Side-chain edits in a nanobody designed against a bacterial SRPBCC family protein

The target was a bacterial SRPBCC family protein, possibly a single domain of it: MADTVSESVKINATPEEVMAVIANLEDYPNWGGGFTGVEIVSTHDDGAAKDVAFSIATPMGKDTYEISYIWTGNDGVSWTLNNDEDGKPKSSMMKKLAGSYTLEAEGSGTKVTYELEIDPKIPMMGFMKKKAAATIVDQALNGLKKRVES

The starting nanobody, numbered sequentially along its chain, was: EVQLVESGGGLVQPGGSLRLSCAASGRFSRLIGMGWYRQAPGKGRELVAGISGNGGDTGYADSVKGRFTISRDNAKNTLYLQMNSLRPEDTAVYYCAFVDLVLEGRYSYLEHYWGQGTLVTVSS

Computed backbone of the complex, before any changes:
């Protein structure tokens, strides 16, 4: 809660059009910052992706993390970082990760709000965590806007 | 590629002072911040002090607050740790780290660059 970063952007598309891009997880390597692969590990009863493993290329090699999605139609989506059976985070870099997109119709467009909280495994001062989260949020929103409006 | 070189460690008596330096070379995408960490024998690596990429914010572990000062030289991309009133429990290998958010077109990730460490021993 206290470490959550939130930013908004107006996208010139309907909530349905924006959510279609957000939900097209397999396309993320083509426009989402840093992703090289996406694997749907499990689905909800309605077929929507539930557990999803993302891959990131780093100078030290491939890295992955796994999150669980909760979808609310065209109103948004939230996610949290999964733990394994021993309670260890399914991420090489993060202890905790939580985020959401919230979509609100706004005129002929959509106001998209992105909230993100990160807790890296390597200890960081709070102001650094917030700056990193804010930078990630800003890049994600701008990337989404560009992808939707292109 | 980014390289970090620490210097300034050594043997000092309790109550003494040392100044650690960390010279960085290479390119950063979006420098989030920098910090000093330390690792005593048999213990994990702990955060000692941090400073934001633009130098506007600083923070310290409670154990060093009031005794240690983190600073940077904007022109030389160099990080410092001034350590005063040193105690035997400050004995550790000190590491600097630069934290970058790498933005390369389609990629974005946090990268921690580390130096090799410099030993500080506080003993009579």
């Amino acid at each position: 809660m206290a470490d959550t970063v939130s930013e908004s952007v107006k996208i010139n598309a309907t909530p349905e059009e924006v959510m279609a891009v957000i939900a097209n997880l397999e396309d993320y390597p083509n426009w989402g910052g840093g992703f090289t692969g996406v694997e749907i590990v499990s689905t909800h009863d309605d077929g929507a992706a539930k557990d999803v493993a993302f891959s990131i290329a780093t100078p030290m090699g491939k890295d992955t993390y796994e999150i669980s999605y909760i979808w609310t139609g065209n109103d948004g989506v939230s996610w949290t970082l999964n733990n394994d059976e021993d309670g260890k985070p399914k991420s090489s870099m993060m202890k905790k990760l939580a985020g959401s997109y919230t979509l609100e119709a706004e005129g002929s467009g959509t106001k998209v709000t992105y909230e993100l909280e990160i807790d890296p495994k390597i200890p960081m001062m709070g102001f650094m965590k917030k700056k990193a989260a804010a930078t990630i949020v800003d890049q994600a929103l701008n990337g989404l806007k560009k992808r939707v409006e292109s | 590629e980014v390289q970090l070189v620490e210097s300034g460690g050594g043997l000092v008596q309790p109550g003494g002072s040392l100044r650690l330096s960390c010279a960085a070379s290479g390119r950063f995408s979006r420098l989030i911040g920098m910090g000093w960490y330390r690792q005593a024998p048999g213990k994990g690596r702990e955060l000692v002090a941090g400073i934001s990429g633009n130098g506007g914010d600083t923070g310290y572990a409670d154990s060093v607050k009031g005794r240690f000062t983190i600073s940077r030289d904007n022109a030389k991309n160099t990080l410092y740790l001034q350590m005063n009133s040193l105690r035997p429990e400050d004995t550790a290998v000190y590491y600097c780290a630069f934290v970058d958010l790498v933005l390369e077109g389609r990629y974005s990730y946090l990268e921690h660059y580390w130096g090799q460490g410099t030993l500080v021993t506080v003993s009579s």

Nothing was measured experimentally, and all structures and effects on binding are computed predictions.

The first design carried Ser52Lys, Thr58Ser, Tyr109Phe and Leu110Ile and was predicted to bind worse than the start. In CDR3, Tyr109 had lain against the target's Ile56, Thr58 and Pro59, whereas phenylalanine kept only Ile56. Ile110 gained packing on target Met124 and Ala132. In CDR2, Ser58 made no steady contact, and Lys52 still met target Phe127 while the binder's Asp57 lost it. Reduced coverage by residues 57 and 109 may have outweighed the gain, and the start remained the working design.

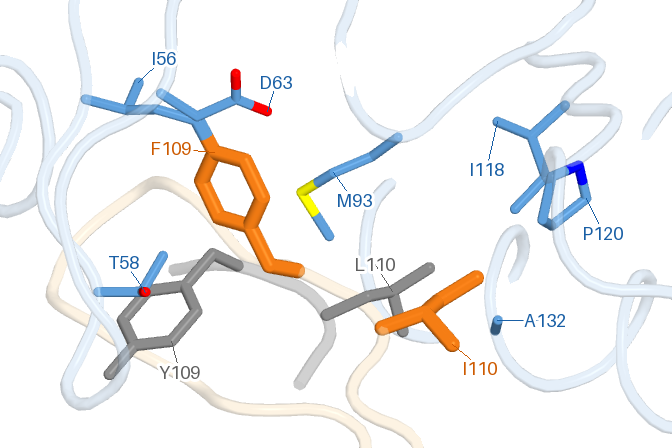
Leu110Ile and Tyr109Phe near target Ile56, Thr58 and Ala132, with old side chains gray, new ones orange and target residues blue. These views use one predicted model apiece and draw its polar contacts as dashes; a bond that most other predictions lack is treated as absent in the text.

With Leu101Asn and Tyr107Met, both in CDR3, the modelled interaction got weaker. Leu101 had rested on the target's helical Thr135 and Ile136, but asparagine only grazed Thr135. Met107 exchanged target Gly34 for Phe35 and Tyr65. A polar amide is a poor substitute for leucine on such a surface, which probably explains part of the loss.

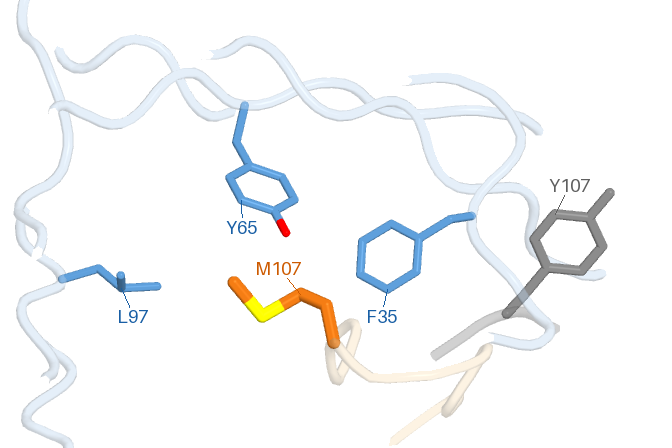
Tyr107Met near target Phe35, Tyr65 and Leu97, with the old binder laid onto the new pose.

Gly50Leu, Tyr109Ile and His112Tyr together were far inferior by the score. No reliable complex was modelled, so the new contacts are unknown. Gly50 of CDR2 had lain just by target Met125 and Phe127, where leucine may not fit, and isoleucine removed the broad ring at binder position 109.

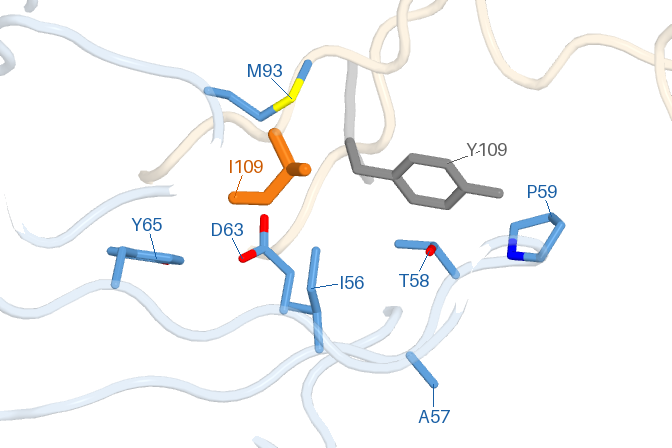
Tyr109Ile with target Ile56, Thr58 and Pro59.

The CDR3 edits Tyr107Phe, Glu111Thr and His112Phe were computed to be favorable and gave a new working design. Phe107 left target Gly34 for an aromatic cluster of Phe35, Phe54 and Tyr65. Where His112 had met only target Ile122, phenylalanine also reached Met93 and Met124. Thr111 gave up the glutamate's marginal contacts, and the binder's Leu110 gained target Met94. Nonpolar rings pack well against aromatic and methionine side chains, so either phenylalanine could have contributed.

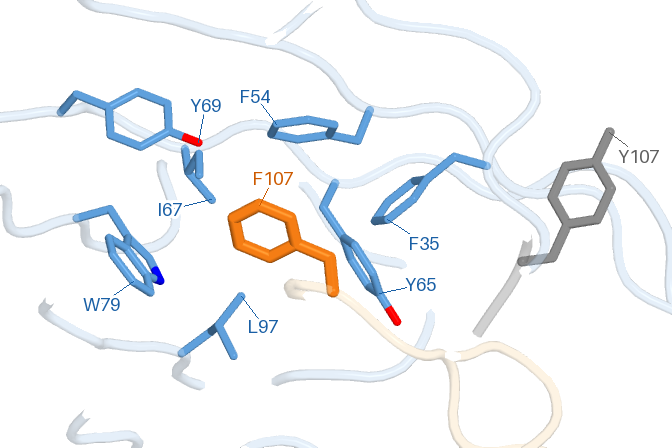
Tyr107Phe among target Phe35, Phe54 and Tyr65, with the old binder laid onto the new pose.

Arg30Ile, Gly50Pro and Phe112Tyr made predicted binding weaker. Ile30 in CDR1 added target Gln139 to Thr135, and Pro50 pressed on target Met125, Phe127 and Met128. Tyr112, however, kept only target Ile122, suggesting that a hydroxyl suits the methionine-rich patch poorly. The binder's Arg106 also came close to the like-charged target Arg147.

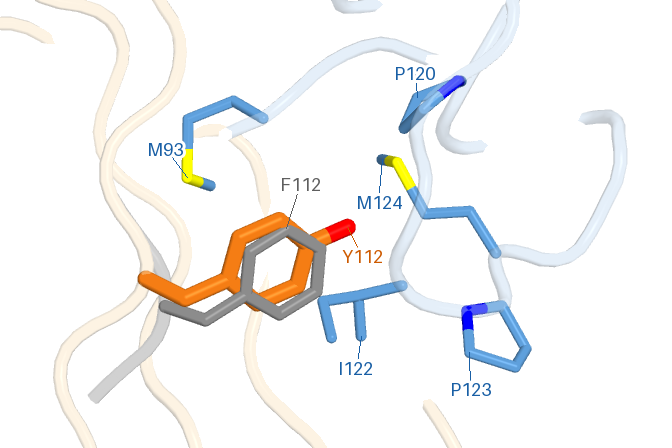
Phe112Tyr beside target Met93, Ile122 and Met124.

A design with Asp57Ile and Arg106Tyr was predicted to bind better, and both edits were kept. Ile57 offered target Phe127 a hydrocarbon surface in place of a carboxylate. Arg106 had hydrogen-bonded to target Tyr28 and packed against it and Tyr101, while tyrosine lay on target Trp31, Gly143, Lys146 and Arg147. The binder's Gly105 gained a backbone hydrogen bond to target Gln139, and its Phe107 reached target Trp31. Both edits plausibly helped by removing charge, one against a ring and the other near basic residues.

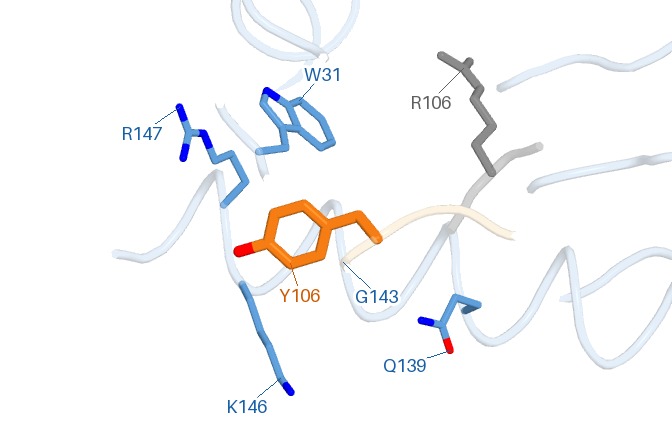
Arg106Tyr near target Trp31, Gly143, Lys146 and Arg147, with the old binder laid onto the new pose.

Ile51Val and Leu103Ile left predicted binding essentially unchanged and were not retained. Val51 stayed at the fringe of target Phe127 and Met128, and Ile103 covered target Gln139 as leucine had. The binder's Gly105 lost its hydrogen bond, while its Phe107 traded target Tyr28 and Trp31 for Gly34 and Ile56. These conservative aliphatic exchanges appeared to be tolerated.

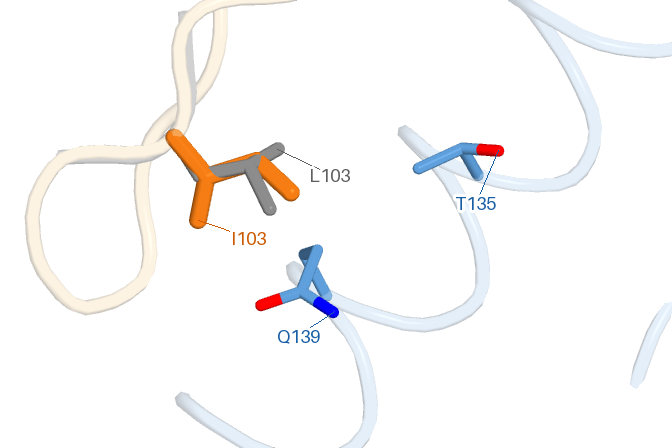
Leu103Ile beside target Thr135 and Gln139.

After Ile32Val, Gly59Ile, Phe107Tyr and Leu110Lys, the modelled interaction was much weaker, with no trustworthy pose. Leu110 had sat among the target's Met94, Pro120 and Met124, where burying a lysine would probably be costly. The edits also shortened CDR1's contact residue on the target's Met128 helix and added bulk at Gly59 in CDR2, so the cause remained uncertain.

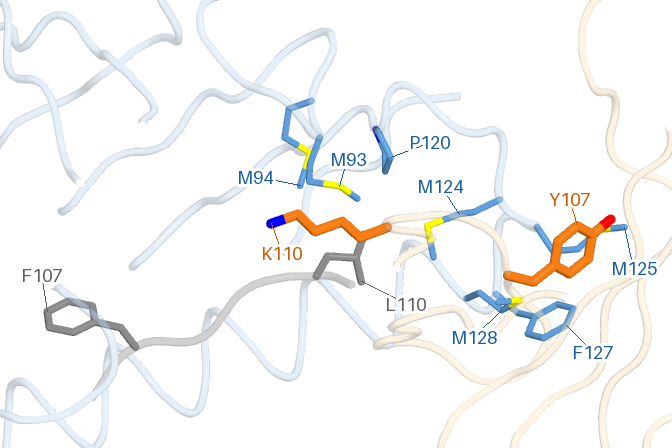
Phe107Tyr and Leu110Lys, with target Met94, Pro120 and Met124 drawn and the variant laid onto the earlier design's pose.

Ile32Phe, Val99Trp, Phe107Leu and Thr111Arg were computed to be strongly unfavorable. Phe32 and Trp99 kept their predecessors' partners and both reached target Met124, while Arg111 met target Met60. Leu107 exchanged target Trp31 for Phe54. Elsewhere the binder lost the Gly105 hydrogen bond, Ser52's contact with target Phe127 and Leu110's with target Pro120. Large rings converging on target Met124 and Met128 may have displaced neighboring contacts.

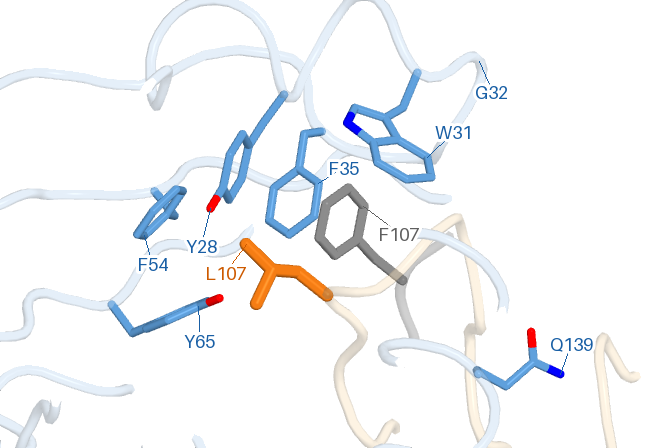
Phe107Leu among target Tyr28, Trp31, Phe35 and Phe54.

The design with Gly33Trp, Glu104Asn, Gly105Thr and Tyr106Val was inferior by the score. Asn104 and Thr105 hydrogen-bonded to the target backbone from Trp31 to Gly33, but Val106 no longer reached target Gly143, Lys146 or Arg147. Trp33 in CDR1 spread over target Met124, Met125 and Met128, while framework Leu47 lost target Pro123 and Met124. The new hydrogen bonds apparently did not compensate for the disturbed packing.

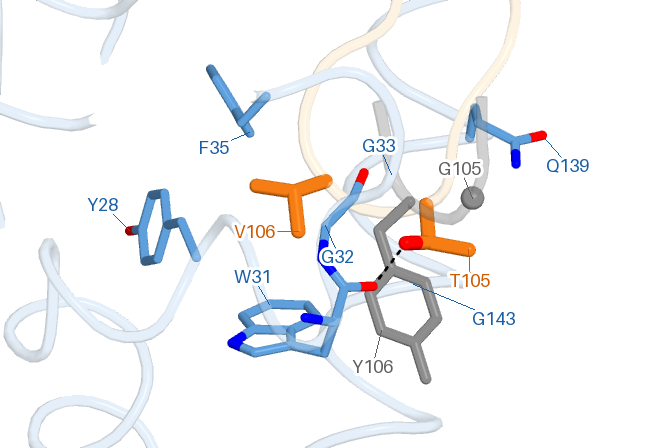
Tyr106Val and Gly105Thr near target Tyr28, Trp31, Gly32 and Phe35.

Predicted binding was stronger with Arg30Lys, Val99Ile, Val102Ile and Phe107Tyr, and this became the working design. Ile102 reached target Pro59, where valine had made no steady contact. The restored Tyr107 lay against target Phe35, Ile56 and Tyr65 instead of Tyr28, Trp31 and Phe35. Extra packing in CDR3 may have helped, but the contacts explain the gain only partly: Ile99 merely brushed target Met124 and Met128, and Lys30 left target Thr135 to approach the like-charged Lys131.

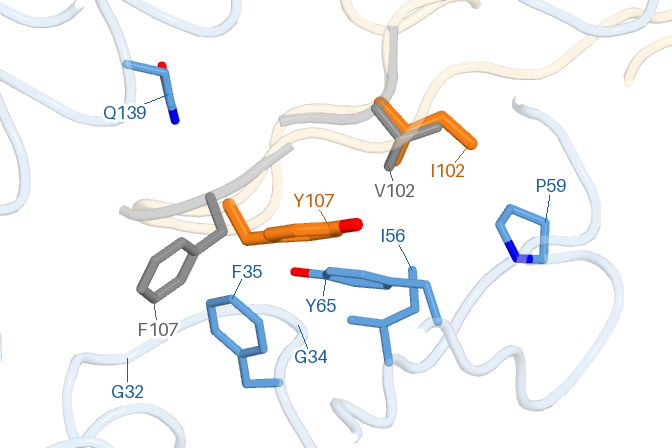
Phe107Tyr and Val102Ile with target Phe35, Ile56, Pro59 and Tyr65.

Ile32Val with Leu103His was predicted to bind worse. Val32 still touched target Met128, Lys131 and Ala132, and His103 added a hydrogen bond to target Gln139, although the binder's Tyr109 lost target Met93. These small changes offer no clear explanation. Valine may have filled its site less completely, or burying histidine may have cost more than its bond returned.

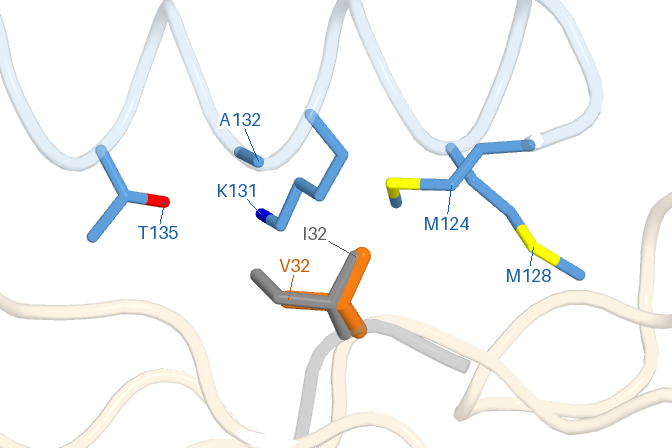
Ile32Val against target Met128, Lys131 and Ala132.

The modelled interaction got far weaker with Ile32Leu, Ile57Tyr, Gly59Lys and Leu110Phe. Leu32 retained only target Lys131, suggesting that side-chain shape matters on this helix. Tyr57 stayed on target Phe127, Lys59 met target Met125, and Phe110 extended from target Pro120 to Met93, Met94 and Met124. Framework Leu47 meanwhile lost target Pro123, Met124 and Met125, so the added bulk may have pried that loop away.

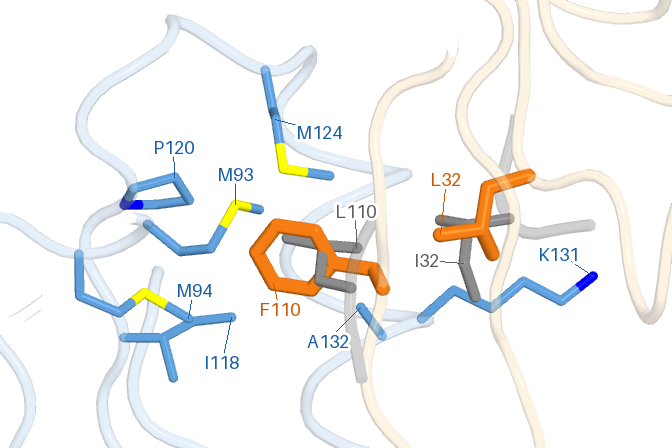
Leu110Phe and Ile32Leu with target Met93, Pro120, Met124 and Lys131.

Gly59Asp, Tyr106Glu, Ser108Glu and Tyr109Asp were predicted to bind far worse, and no dependable complex emerged. Ser108 had touched target Ile136, Tyr109 had covered target Ile56, Thr58 and Met93, and Tyr106 had lain on target Trp31. Carboxylates are costly to strip of water and probably could not replace this packing, even with target Lys146 near binder position 106.

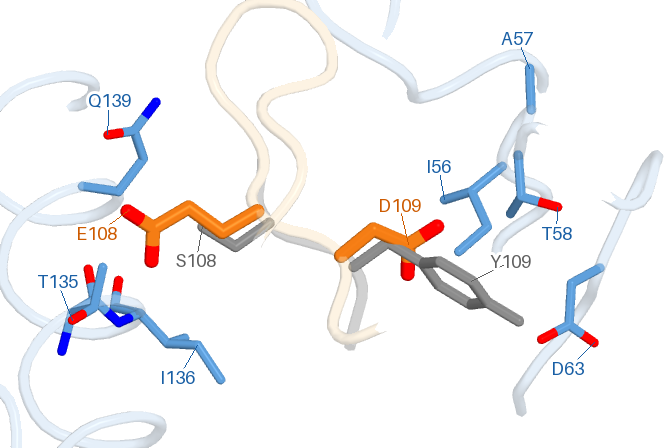
Tyr109Asp and Ser108Glu near target Ile56, Thr58 and Ile136, with the variant laid onto the earlier design's pose.

Gly33Ile and Tyr113Arg were computed to be highly unfavorable. The pose shifted, with Ile33 taking over target Met128 and Lys131 from the binder's Ile32. Arg113, at a CDR3 position previously without steady contact, hydrogen-bonded to the backbone of target Met60, a residue the binder's Val2 and Phe28 now also touched. Glycine at binder position 33 may leave room that the original pose requires.

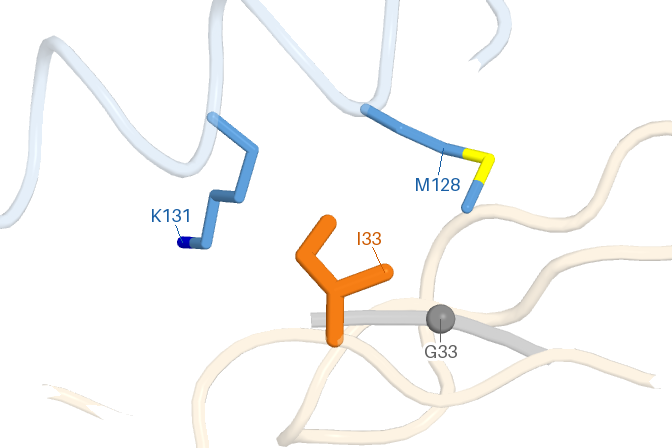
Gly33Ile beside target Met128 and Lys131.

Lys30Met, Leu103Gln and Ser108Asp gave weaker predicted binding. Met30 removed the like-charge pairing with target Lys131 and packed on Thr135, and Gln103 hydrogen-bonded to target Gln139. Both looked helpful, but Asp108 placed a charge against the target's nonpolar Ile136. That mismatch, or the loss of leucine at binder position 103, may have prevailed.

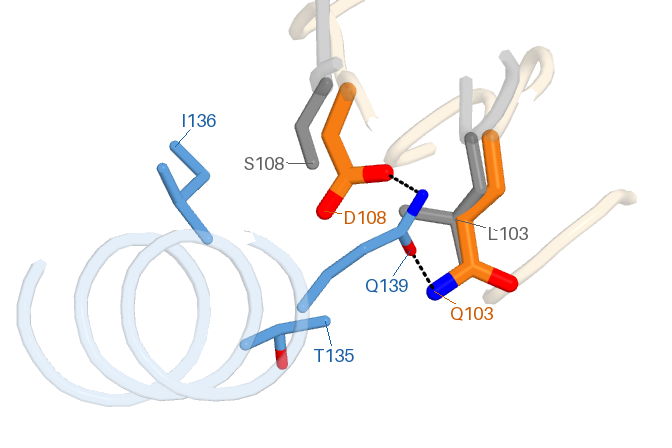
Ser108Asp and Leu103Gln with target Thr135, Ile136 and Gln139.

A design carrying Ile57Phe, Ile99Leu, Gly105Glu and Tyr107Met was markedly inferior by the score. Phe57 remained on target Phe127, Leu99 settled more firmly on target Met124 and Met128, and Glu105 added a salt bridge to target Lys146. Met107 traded target Tyr65 for Gly34. The contacts hardly account for so large a loss, though removing the ring at 107 or the flexible glycine at 105 could have unsettled CDR3.

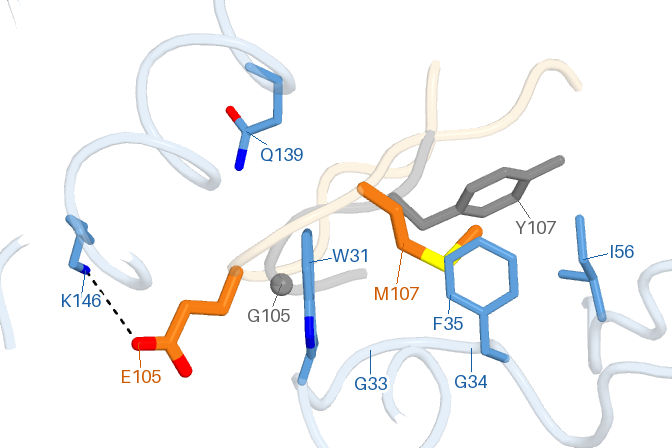
Tyr107Met and Gly105Glu near target Gly34, Phe35, Ile56 and Lys146.

With Lys30Arg, Gly50Ala, Leu103Phe and Leu110Phe, predicted binding was much weaker. Arg30 only skimmed target Thr135, Ala50 closed on target Met125, Phe127 and Met128, and Phe103 covered target Thr135 as well as Gln139. Phe110 again spread to target Met93, Met94 and Met124, but the binder's Tyr109 and Phe112 both lost target Met93, and the Gly105 hydrogen bond disappeared. The larger side chains seem to have competed with established contacts.

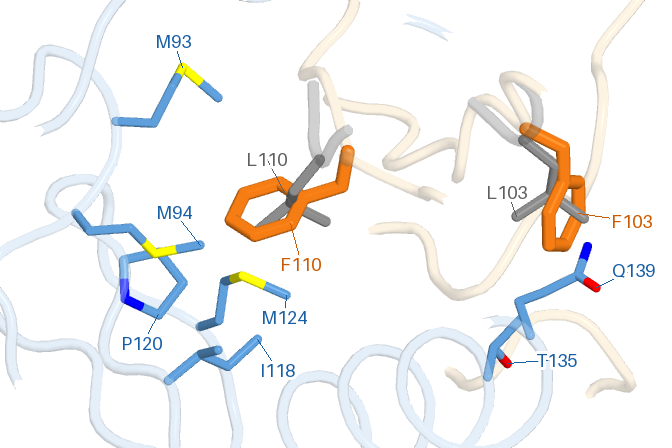
Leu110Phe and Leu103Phe with target Met93, Met124, Thr135 and Gln139.

The best design overall was therefore the one made by Arg30Lys, Val99Ile, Val102Ile and Phe107Tyr. It also carried Asp57Ile, Arg106Tyr, Glu111Thr and His112Phe, had a confidently modelled interface, and was predicted to bind far better than the start.

Its sequence was: EVQLVESGGGLVQPGGSLRLSCAASGRFSKLIGMGWYRQAPGKGRELVAGISGNGGITGYADSVKGRFTISRDNAKNTLYLQMNSLRPEDTAVYYCAFIDLILEGYYSYLTFYWGQGTLVTVSS

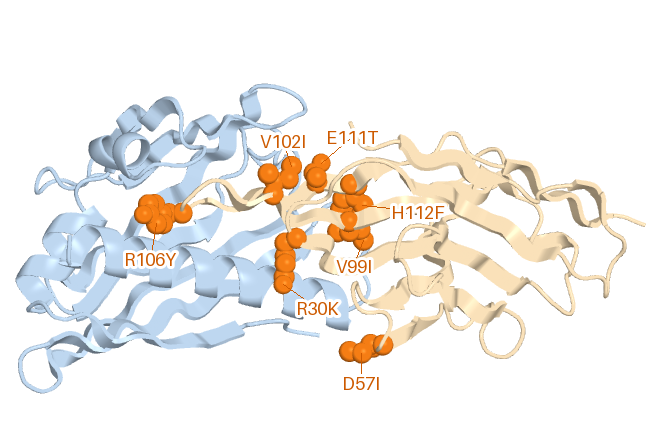
The final complex, with the target pale blue, the binder pale orange and side chains that differ from the start as orange spheres.

Because no edit was tried alone, the preferences of individual positions remain inferences. The predictions favored a largely nonpolar interface centered on CDR3. They favored aromatic rings there: Tyr106 on target Trp31, Gly143 and Lys146, tyrosine or phenylalanine at 107 by target Phe35, Tyr109 on target Ile56 and Thr58, and Phe112 among target Met93, Ile122 and Met124. Medium aliphatic side chains suited the other main sites, with Ile32 on target Met128, Lys131 and Ala132, Ile57 on target Phe127, Leu101 on target Thr135 and Ile136, Ile102 on target Pro59, leucine or isoleucine at 103 on target Gln139, and Leu110 on target Pro120. The unedited framework residues Tyr37, Leu47 and Trp114 held the target's loop from Ile122 to Met125.

The predictions disfavored designs that replaced the binder's glycines at 33, 50, 59 or 105, altered its Ile32, Tyr109 or Leu110, or put charge at its positions 108 to 110. Added hydrogen bonds, a salt bridge or more extensive contact did not ensure stronger predicted binding, and extra bulk often came at the expense of packing already in place.